Researcher: The target is a DUF3297 family protein from an unclassified Variovorax, and its site combines loops with parts of helices and strands. The binder is an antibody Fv, numbered sequentially along each chain.

Target sequence: MNDSTTRPDLPDHLSIDPRSAHHVAAVFEHDIGIRFNGKDRADVEEYCVSEGWIKVPAGKTLDRKGKPLMLKLKGKVEAFYR

Starting design: VH: QVQLQESGPGLVKPSETLSLTCTVSGGSMINAHLYYGWIRQPPGKGLEWIGSISYEGEAYYNPSLKSRVTISVDTSKNQFSLKMNSMTAADTAVYYCARARFVISPLEPPQIFFYFLYWGQGTLVTVSS VL: QSALTQPPSVSGAPGQRVAISCTGSSATIGPHGPAHWYQQLPRTAPKLLIYGSDIRLSGVPDRFSGSQSGTSASLVITGLQPEDEADYFCQSVDVNTLEVVFGTGTKVTVL

Backbone model:
């Protein structure tokens, strides 16, 4: 019998950051896609479907501690396994 | 599921250039959190990182090898490649391609995560006349 | 340039506990740099077991655990099984040079 019975359901709220409370390790053993307002995004670090937002880096802008400035964009979020 | 497969010659003459290609199947290369790497292992010895490249072409190299290594990526073919000049017997090894995830956790201090989840099966490259 | 230092070998009887150390510097294993662990069975590619010092991948038995303190990381195998006989490598990133650094490797022998 296989242990590939199912991939975990994608959470409503998910973060790629291993130190986030919203990180789910089993999910990231697969490739995940995010569409935001119908457009595939390659840079999503965190999403919430029910609240309708994603977090992405703000290009090359860094905060005062040298970390990328993050933008929270509100809109329609679809998460799926590729 | 994501799979990586090395291809290229298994035998290289001394002073010539090694050219390897890794083909990525079962997934998209276009993701800001993924890097594509080459790692080698001489028979009976440890792992040595050669370099890594993002899908946009940003490459990082082992400083001890940098002068003779070039890594390239072609997302339209789902491939990335290694060229290593001036091969010697000391370069005989199994060469692996692998895909890494890169994340910066915004803690105090920030933590940098870079680890290889998917590996090719490896290809032996022998340097001999 | 510099590798993370691991013992060359450790051994134990079935059911015993073995521990593998991985020692670096503050730039490689420290506040910025978690260690990751790979198992390599004979004639196979390395397989990721643990990332972020202590996060197990799916399918990795809970008898494998990782931890990190100071400039060292540790992989512990409890309840040692014959199939655990393999080479184990730690890995991190030097935060100053962005170099990926592997450990020297540890052969685990099951007696």
């Amino acid at each position: 019998m296989n242990d590939s019975t199912t991939r975990p359901d994608l959470p409503d709220h998910l973060s790629i950051d291993p130190r986030s409370a919203h990180h789910v390790a089993a999910v990231f053993e697969h490739d995940i896609g995010i569409r935001f307002n119908g457009k595939d995004r390659a840079d999503v670090e965190e999403y919430c479907v029910s609240e309708g937002w994603i977090k992405v880096p703000a290009g090359k802008t860094l905060d005062r501690k040298g970390k990328p400035l993050m933008l929270k964009l509100k809109g329609k979020v679809e998460a799926f396994y590729r | 599921q994501v799979q990586l497969q090395e291809s290229g010659p298994g035998l290289v003459k001394p002073s010539e250039t090694l050219s390897l290609t890794c083909t990525v199947s079962g997934g998209s290369m276009i993701n800001a959190h993924l890097y594509y790497g080459w790692i080698r292992q001489p028979p009976g010895k440890g792992l040595e990182w050669i370099g890594s490249i993002s899908y946009e072409g940003e490459a990082y190299y082992n400083p001890s090898l940098k002068s003779r290594v070039t890594i390239s990526v072609d997302t339209s073919k789902n491939q990335f490649s290694l060229k290593m000049n001036s091969m010697t017997a000391a370069d005989t090894a199994v060469y692996y391609c692998a895909r890494a995830r890169f994340v910066i956790s915004p803690l105090e201090p920030p933590q940098i995560f870079f680890y290889f989840l998917y590996w090719g099966q490896g290809t032996l490259v022998t340097v001999s006349s | 340039q510099s590798a993370l230092t691991q013992p060359p070998s450790v051994s134990g009887a079935p059911g015993q506990r073995v521990a593998i150390s991985c020692t670096g510097s503050s730039a490689t294993i420290g506040p910025h740099g978690p260690a990751h662990w790979y198992q390599q069975l004979p004639r196979t590619a390395p397989k990721l077991l643990i990332y972020g010092s202590d996060i197990r991948l799916s399918g990795v038995p809970d008898r494998f655990s990782g931890s990190q303190s100071g400039t060292s990381a540790s992989l512990v195998i409890t309840g040692l099984q014959p199939e655990d006989e393999a080479d184990y490598f730690c890995q991190s990133v030097d935060v100053n040079t962005l170099e990926v650094v592997f450990g020297t490797g540890t052969k685990v022998t099951v007696l």

Modeller: Every structure and every shift in binding here is a computed prediction, with no measurement to confirm it.

Researcher: Heavy-chain Ala32 meets target Asp43 and hydrogen-bonds to Ala42, backbone to backbone; heavy-chain Glu108 forms salt bridges with target Lys65 and Lys67. Does the variant with Ala32 to Asp and Glu108 to Asp hold the target more tightly?

Modeller: Seemingly yes; predicted binding improves, making this the running best. Asp32 keeps the backbone bond and adds contact with target Ala42, despite the nearby negative Asp43. Asp108 loses the salt bridges, while heavy-chain Ser28 reaches target Arg82. These contacts don't clearly explain the gain.

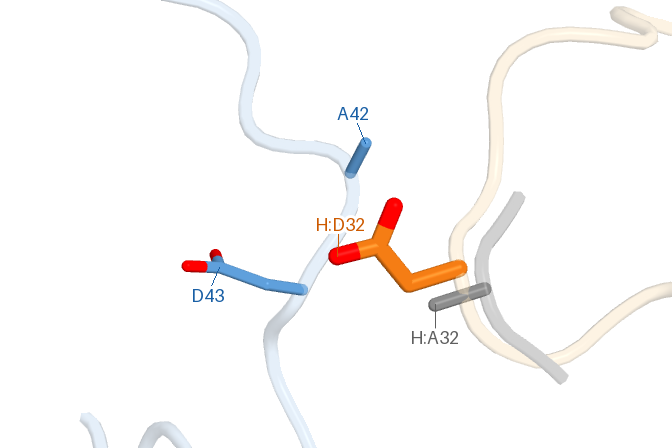
Heavy-chain Ala32 to Asp beside target Ala42 and Asp43, with the old side chain gray, the new one orange and target residues blue. The close-ups each come from a single predicted structure, whose polar contacts are dashed; the discussion ignores those that don't recur across predictions.

Researcher: Heavy-chain Gly27 grazes target Asp31, and heavy-chain Leu117 rests against target Glu29. I'm curious whether Gly27 to Ser with Leu117 to Thr leaves the target bound more firmly than the running best does.

Modeller: No, about as firmly in the prediction, so neither is kept. Ser27 hydrogen-bonds to target Asp31, while Thr117 loses contact. Gains and losses may cancel.

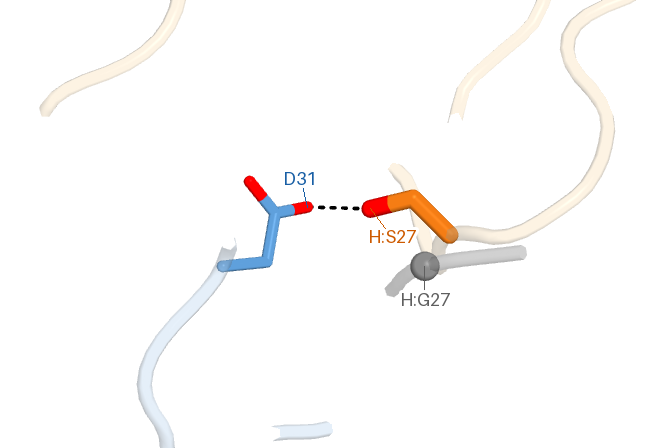
Heavy-chain Gly27 to Ser beside target Asp31.

Researcher: Light-chain Asp54 forms a salt bridge with target Arg19, and light-chain Ile55 skims target Pro18, Arg19 and Ala25. State whether Asp54 to Glu with Ile55 to Leu is favourable or unfavourable for binding.

Modeller: Neither; the prediction looks neutral. Glu54 loses the salt bridge despite keeping the charge, and Leu55 settles against target Pro18, perhaps compensating.

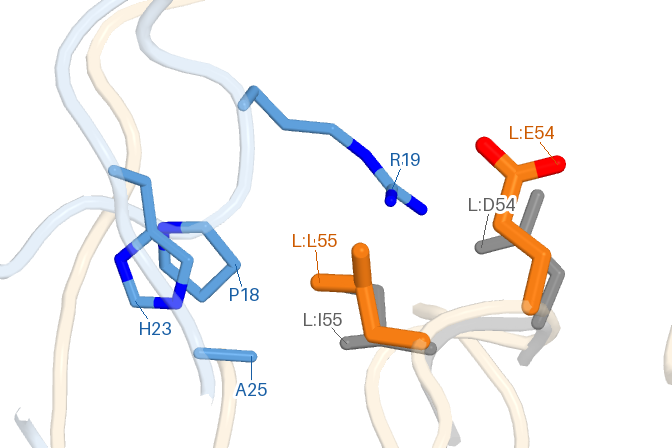
Light-chain Asp54 to Glu and Ile55 to Leu near target Pro18, Arg19, His23 and Ala25.

Researcher: Heavy-chain Asn31 brushes target Ala42, and heavy-chain Arg99 makes a salt bridge with target Asp31. Does Asn31 to Trp with Arg99 to His tighten the hold?

Modeller: Seemingly not; the predicted grip loosens greatly. Trp31 spreads across target Ile16, Asp31, Ile32, Ala42 and Arg82, while His99 offers Asp31 only a hydrogen bond. Histidine is shorter and mostly uncharged, so losing the charge pair may be costly, though the bulky tryptophan could also hurt.

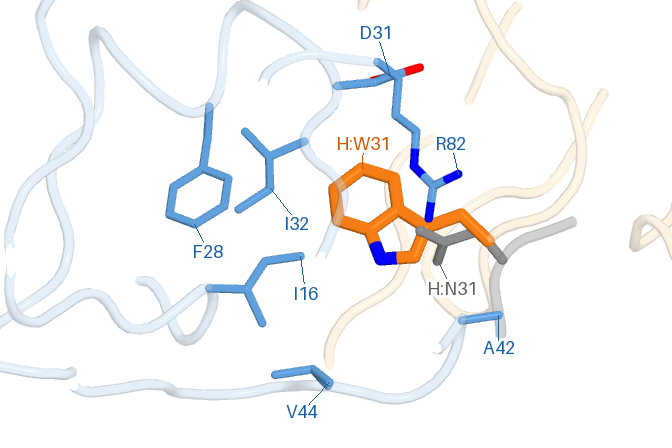
Heavy-chain Asn31 to Trp among target Ile16, Asp31, Ile32, Ala42 and Arg82.

Researcher: In heavy-chain CDR-H3, Gln111 hydrogen-bonds to target Arg19, and Phe113 lies against target Pro18 and Arg19. Would Gln111 to Asp with Phe113 to Asp leave the target more firmly bound?

Modeller: No, less firmly, as modelled. Both aspartates form salt bridges with target Arg19, and Asp113 still meets Pro18. Charged groups are costly to strip of water, so these pairs may be a poor substitute for an aromatic face.

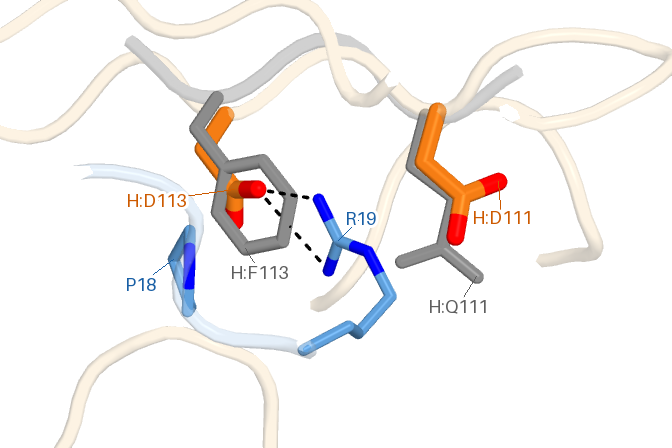
Heavy-chain Gln111 to Asp and Phe113 to Asp beside target Pro18 and Arg19.

Researcher: Heavy-chain His33 nestles among target Ile16, Asp43 and Glu45, hydrogen-bonding to the last. The light-chain Gly52 backbone bonds to target Arg19. Is His33 to Gly with Gly52 to Gln favourable or unfavourable?

Modeller: Strongly unfavourable, by prediction. Gly33 only grazes target Ala42, and Gln52 meets target Pro18 but loses the Arg19 bond. Removing the histidine ring and adding bulk beside the target loop could both contribute.

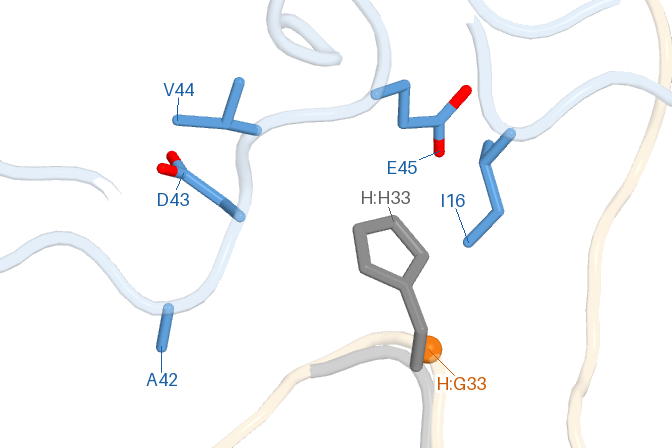
Heavy-chain His33 to Gly near target Ile16, Ala42, Asp43 and Glu45.

Researcher: Heavy-chain Tyr118 hydrogen-bonds to the backbone of target Glu29, and light-chain Arg56 hardly reaches target Ala25. Does the variant with Tyr118 to Asn and Arg56 to Gln hold on more tightly?

Modeller: Seemingly not; its computed grip stays similar. Asn118 loses contact, as does heavy-chain Leu117, and Gln56 remains peripheral. The tyrosine's bond appears dispensable.

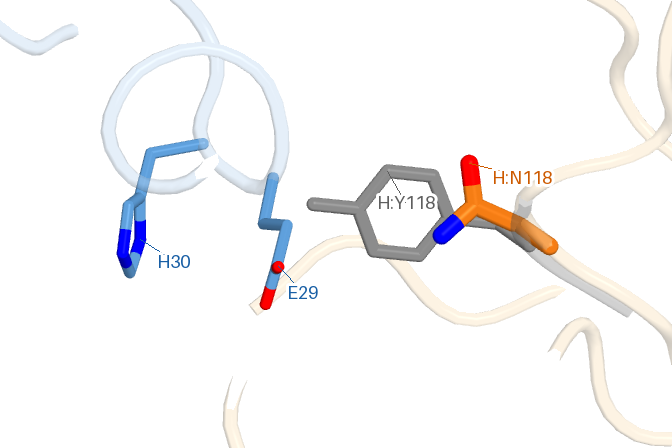
Heavy-chain Tyr118 to Asn near target Glu29 and His30.

Researcher: Heavy-chain Glu58 has no lasting contact, while heavy-chain Tyr118 has that bond to target Glu29. I'm curious whether Glu58 to Gln with Tyr118 to Asp secures the target more firmly.

Modeller: No, about as firmly, the prediction says. Neither new residue engages the target, again suggesting that the tyrosine's bond adds little.

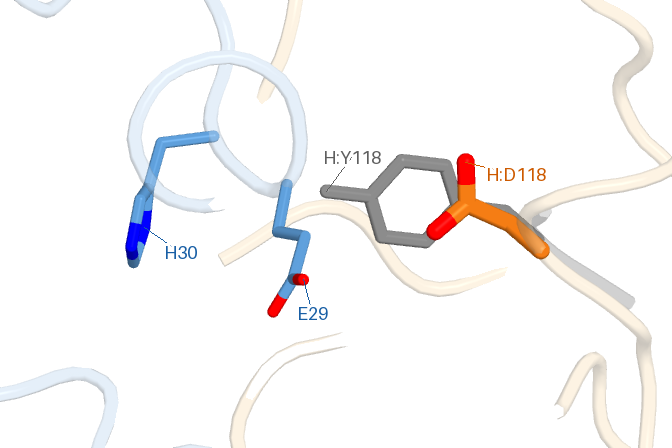
Heavy-chain Tyr118 to Asp near target Glu29 and His30.

Researcher: In heavy-chain CDR-H3, Pro106 leans on target Lys67, and Leu107 on target Arg19. State whether Pro106 to Glu with Leu107 to Phe is favourable or unfavourable.

Modeller: Favourable in the prediction; both mutations join the running best. Glu106 forms a salt bridge with target Lys55 and bonds through its backbone to target Asp17, although its charge lies near Asp17 and Glu46. Phe107 covers target Asp17, Arg19 and Ser20, and heavy-chain Asp108 pairs with target Lys67. The charge pairs and the broader ring may both help.

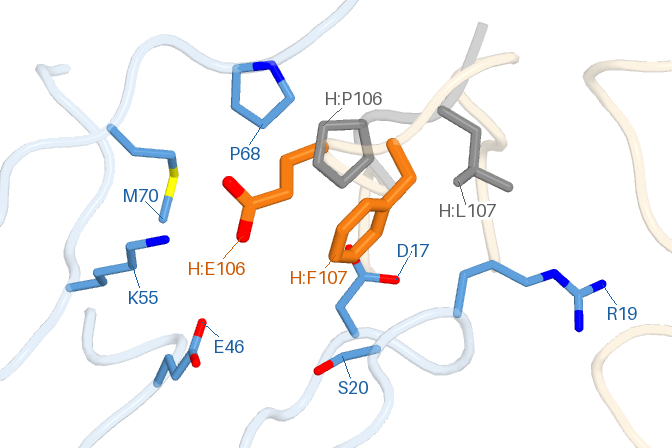
Heavy-chain Pro106 to Glu and Leu107 to Phe among target Asp17, Arg19, Ser20, Glu46 and Lys55.

Researcher: Heavy-chain Arg99 still pairs with target Asp31, and heavy-chain Phe113 covers target Pro18 and Arg19. Does Arg99 to Phe with Phe113 to Gly give a tighter hold?

Modeller: Seemingly not; the predicted grip is far looser. Neither replacement keeps a stable contact. This fits the earlier losses involving these positions, suggesting that the charge and the ring matter, though neither is tested alone.

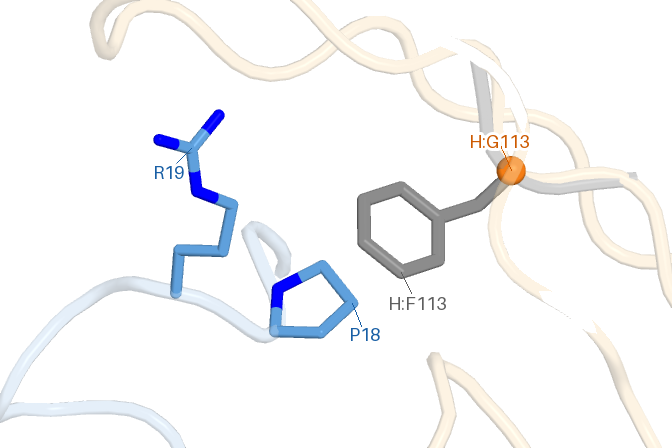
Heavy-chain Phe113 to Gly beside target Pro18 and Arg19.

Researcher: Heavy-chain Tyr55 skims target Ala42. Light-chain Tyr51, in the framework, rests on target Pro18 and Ala25 and hydrogen-bonds to His23. Would Tyr55 to Arg with Tyr51 to Asp leave the target more firmly bound?

Modeller: No, it is predicted to bind far less firmly. The complex has no reliable modelled arrangement, so new contacts can't be read. Putting a charge against nonpolar target Pro18 and Ala25 may hurt, but so may the heavy-chain mutation.

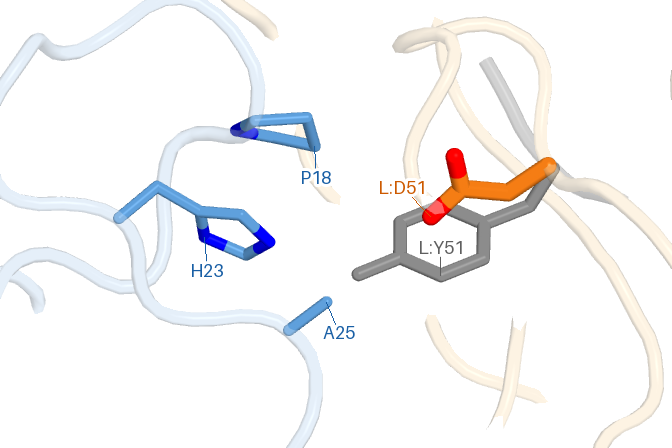
Light-chain Tyr51 to Asp, laid onto the earlier design's pose, with target Pro18, His23 and Ala25.

Researcher: Heavy-chain Val103 sits against target Ile16 and Pro18, and light-chain Leu57 against target Glu29. Is Val103 to Ile with Leu57 to Arg favourable or unfavourable?

Modeller: Neither; it is computed as neutral. Ile103 additionally reaches target Glu45, and Arg57 forms a salt bridge with target Glu29. Lost hydrogen bonds, including that from heavy-chain Arg101 to the target Phe28 backbone, may offset these gains.

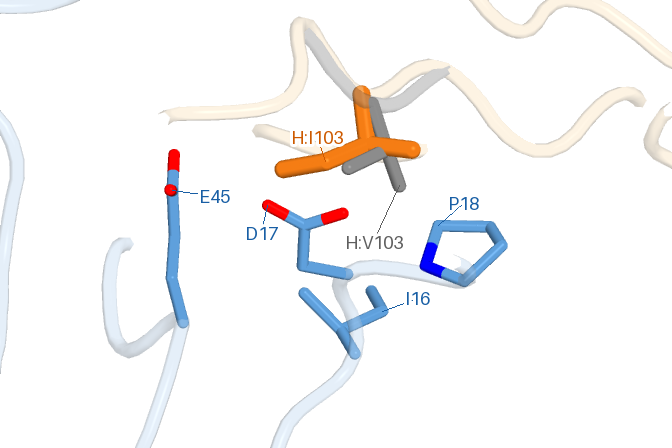
Heavy-chain Val103 to Ile among target Ile16, Asp17, Pro18 and Glu45.

Researcher: Heavy-chain Gln111 bonds to target Arg19, and heavy-chain Leu117 meets target Glu29. Does the variant with Gln111 to Trp and Leu117 to Arg hold on more tightly?

Modeller: Seemingly not; its modelled grip stays similar. Trp111 lies along target Arg19, perhaps trading a hydrogen bond for surface contact. Arg117 scarcely reaches target Glu29 despite their opposite charges.

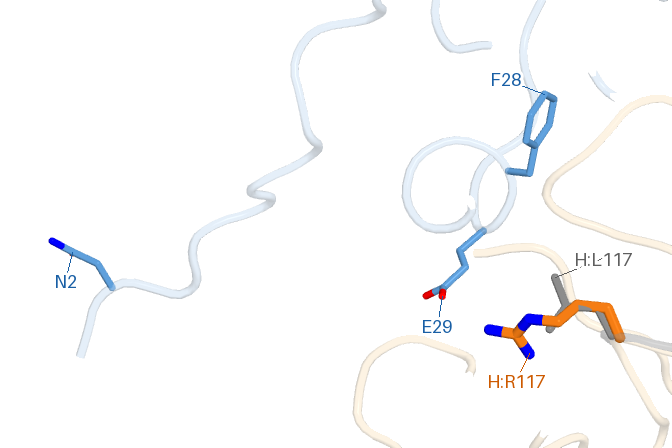
Heavy-chain Leu117 to Arg near target Asn2, Phe28 and Glu29.

Researcher: Heavy-chain Phe107 spans target Asp17, Arg19 and Ser20, with heavy-chain Leu117 still on target Glu29. I'm curious whether Phe107 to Leu with Leu117 to Asn binds more firmly than the running best.

Modeller: No, less firmly, by prediction. Leu107 retains only target Arg19, Asn117 grazes target Phe28, and heavy-chain Ser105 loses its bond to target Asp17. Since other Leu117 mutations appear tolerated, losing the ring is the likelier cause.

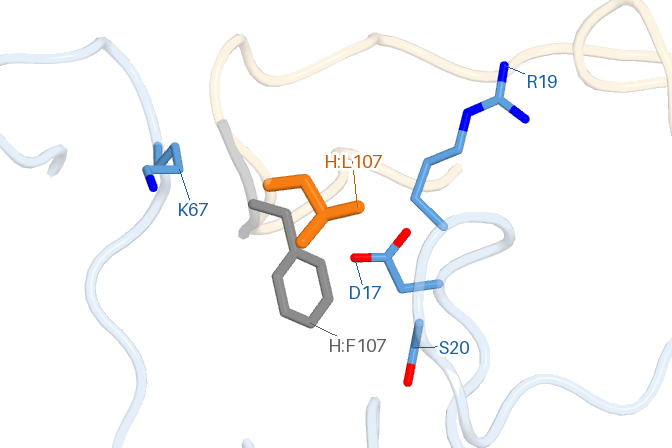
Heavy-chain Phe107 to Leu beside target Asp17, Arg19, Ser20 and Lys67.

Researcher: Heavy-chain Gln111 and Tyr118 hydrogen-bond to target Arg19 and Glu29, respectively. State whether Gln111 to Tyr with Tyr118 to Trp is favourable or unfavourable.

Modeller: Neither; predicted binding is about the same. Tyr111 rests against target Arg19, while Trp118 only brushes the target. The backbones of heavy-chain Asp108 and Pro109 now bond to Arg19, possibly replacing the bonds it loses.

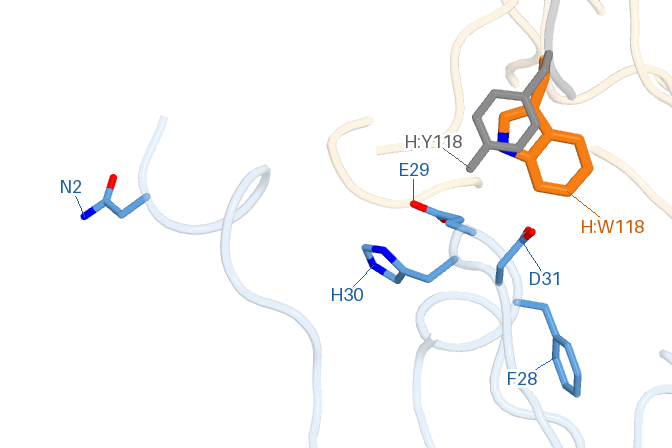
Heavy-chain Tyr118 to Trp near target Phe28, Glu29 and Asp31.

Researcher: In light-chain CDR-L2, Arg56 grazes target Ala25, and Leu57 contacts target Glu29. Does Arg56 to Asp with Leu57 to Tyr tighten the hold?

Modeller: Seemingly not; the predicted grip loosens. Both keep similar contacts, but target Glu29 loses heavy-chain Leu117 and its bond to the light-chain Ser58 backbone. Those losses also occur in a neutral variant, so they don't explain this one. Added negative charge near acidic Glu29 might contribute.

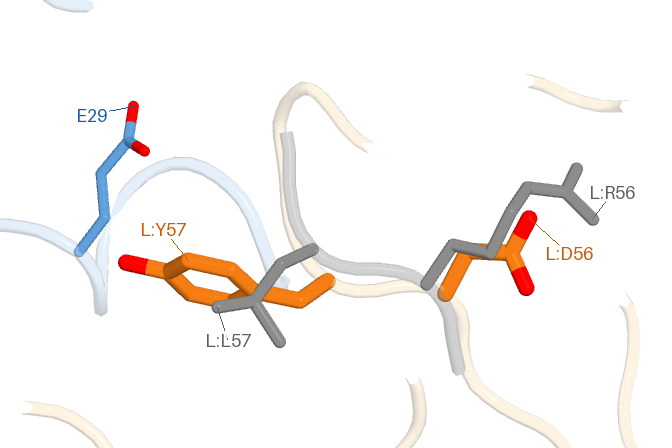
Light-chain Arg56 to Asp and Leu57 to Tyr beside target Glu29.

Researcher: Light-chain Gly52 bonds through its backbone to target Arg19, which light-chain Ser53 just reaches. Would Gly52 to Leu with Ser53 to Gly leave the target more firmly bound?

Modeller: No, less firmly, as computed. Leu52 meets target Pro18 without the Arg19 bond, Gly53 loses contact, and heavy-chain Arg101 and Val103 leave target Ile16 and Pro18, respectively. As with glutamine earlier, a side chain replacing this glycine may disturb the surrounding fit.

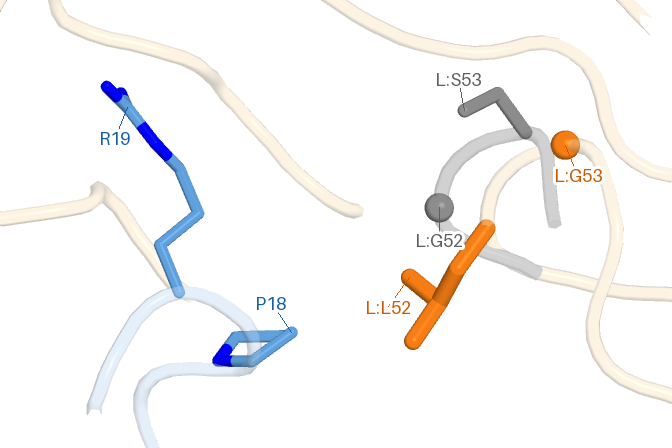
Light-chain Gly52 to Leu and Ser53 to Gly beside target Pro18 and Arg19.

Researcher: Heavy-chain Tyr55 lightly contacts target Ala42, and heavy-chain Ser105 hydrogen-bonds to target Asp17. Is Tyr55 to Glu with Ser105 to Ala favourable or unfavourable?

Modeller: Strongly unfavourable in the prediction. Glu55 makes no lasting contact, Ala105 meets target Arg19 instead, and heavy-chain Glu106 loses its salt bridge with target Lys55. The serine hydroxyl may position the loop. However, both variants replacing Tyr55 fare much worse, so it may matter more than its contact suggests.

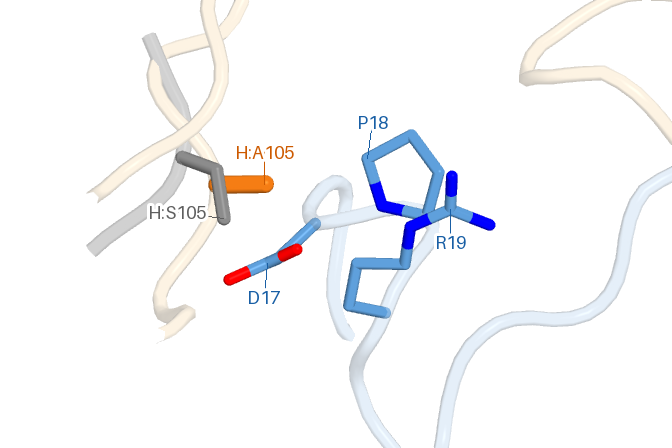
Heavy-chain Ser105 to Ala beside target Asp17, Pro18 and Arg19.

Researcher: Which design is best overall?

Modeller: The one carrying heavy-chain Ala32 to Asp, Pro106 to Glu, Leu107 to Phe and Glu108 to Asp. It is predicted to bind far better than the start, with a confidently modelled interface.

Final design: VH: QVQLQESGPGLVKPSETLSLTCTVSGGSMINDHLYYGWIRQPPGKGLEWIGSISYEGEAYYNPSLKSRVTISVDTSKNQFSLKMNSMTAADTAVYYCARARFVISEFDPPQIFFYFLYWGQGTLVTVSS VL: QSALTQPPSVSGAPGQRVAISCTGSSATIGPHGPAHWYQQLPRTAPKLLIYGSDIRLSGVPDRFSGSQSGTSASLVITGLQPEDEADYFCQSVDVNTLEVVFGTGTKVTVL

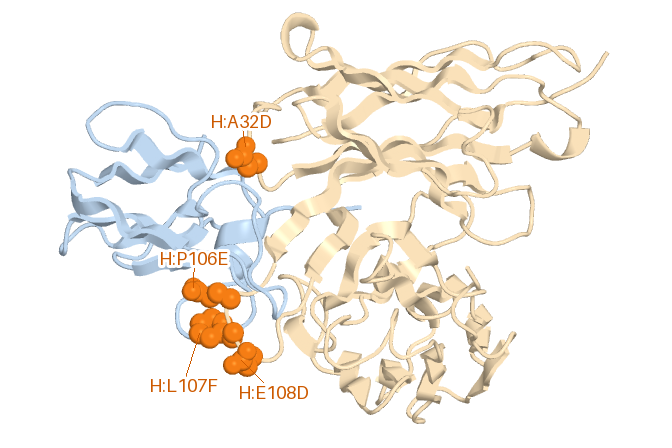
The whole final complex, with the target pale blue, the binder pale orange and side chains that differ from the start as orange spheres.

Researcher: What does this target want from a binder?

Modeller: Because the mutations come in pairs, individual roles are inferred. The predictions favour enclosing the target loop from Ile16 to Ser20, with aromatic rings at heavy-chain Phe107 and Phe113 and light-chain Tyr51, a hydroxyl at heavy-chain Ser105, a branched nonpolar residue at heavy-chain Val103, and room left by light-chain Gly52. Around that loop, they favour heavy-chain His33 bonding to target Glu45, positive heavy-chain Arg99 facing target Asp31, and acidic heavy-chain Glu106 and Asp108 facing target Lys55 and Lys67.

Heavy-chain Gln111, Leu117 and Tyr118 accept several replacements without predicted gain. The predictions argue against trading the interface rings or heavy-chain Tyr55 for charged residues, enlarging light-chain Gly52, or combining an acid with a ring at light-chain Arg56 and Leu57. They favour preserving the existing fit over simply adding contacts or salt bridges.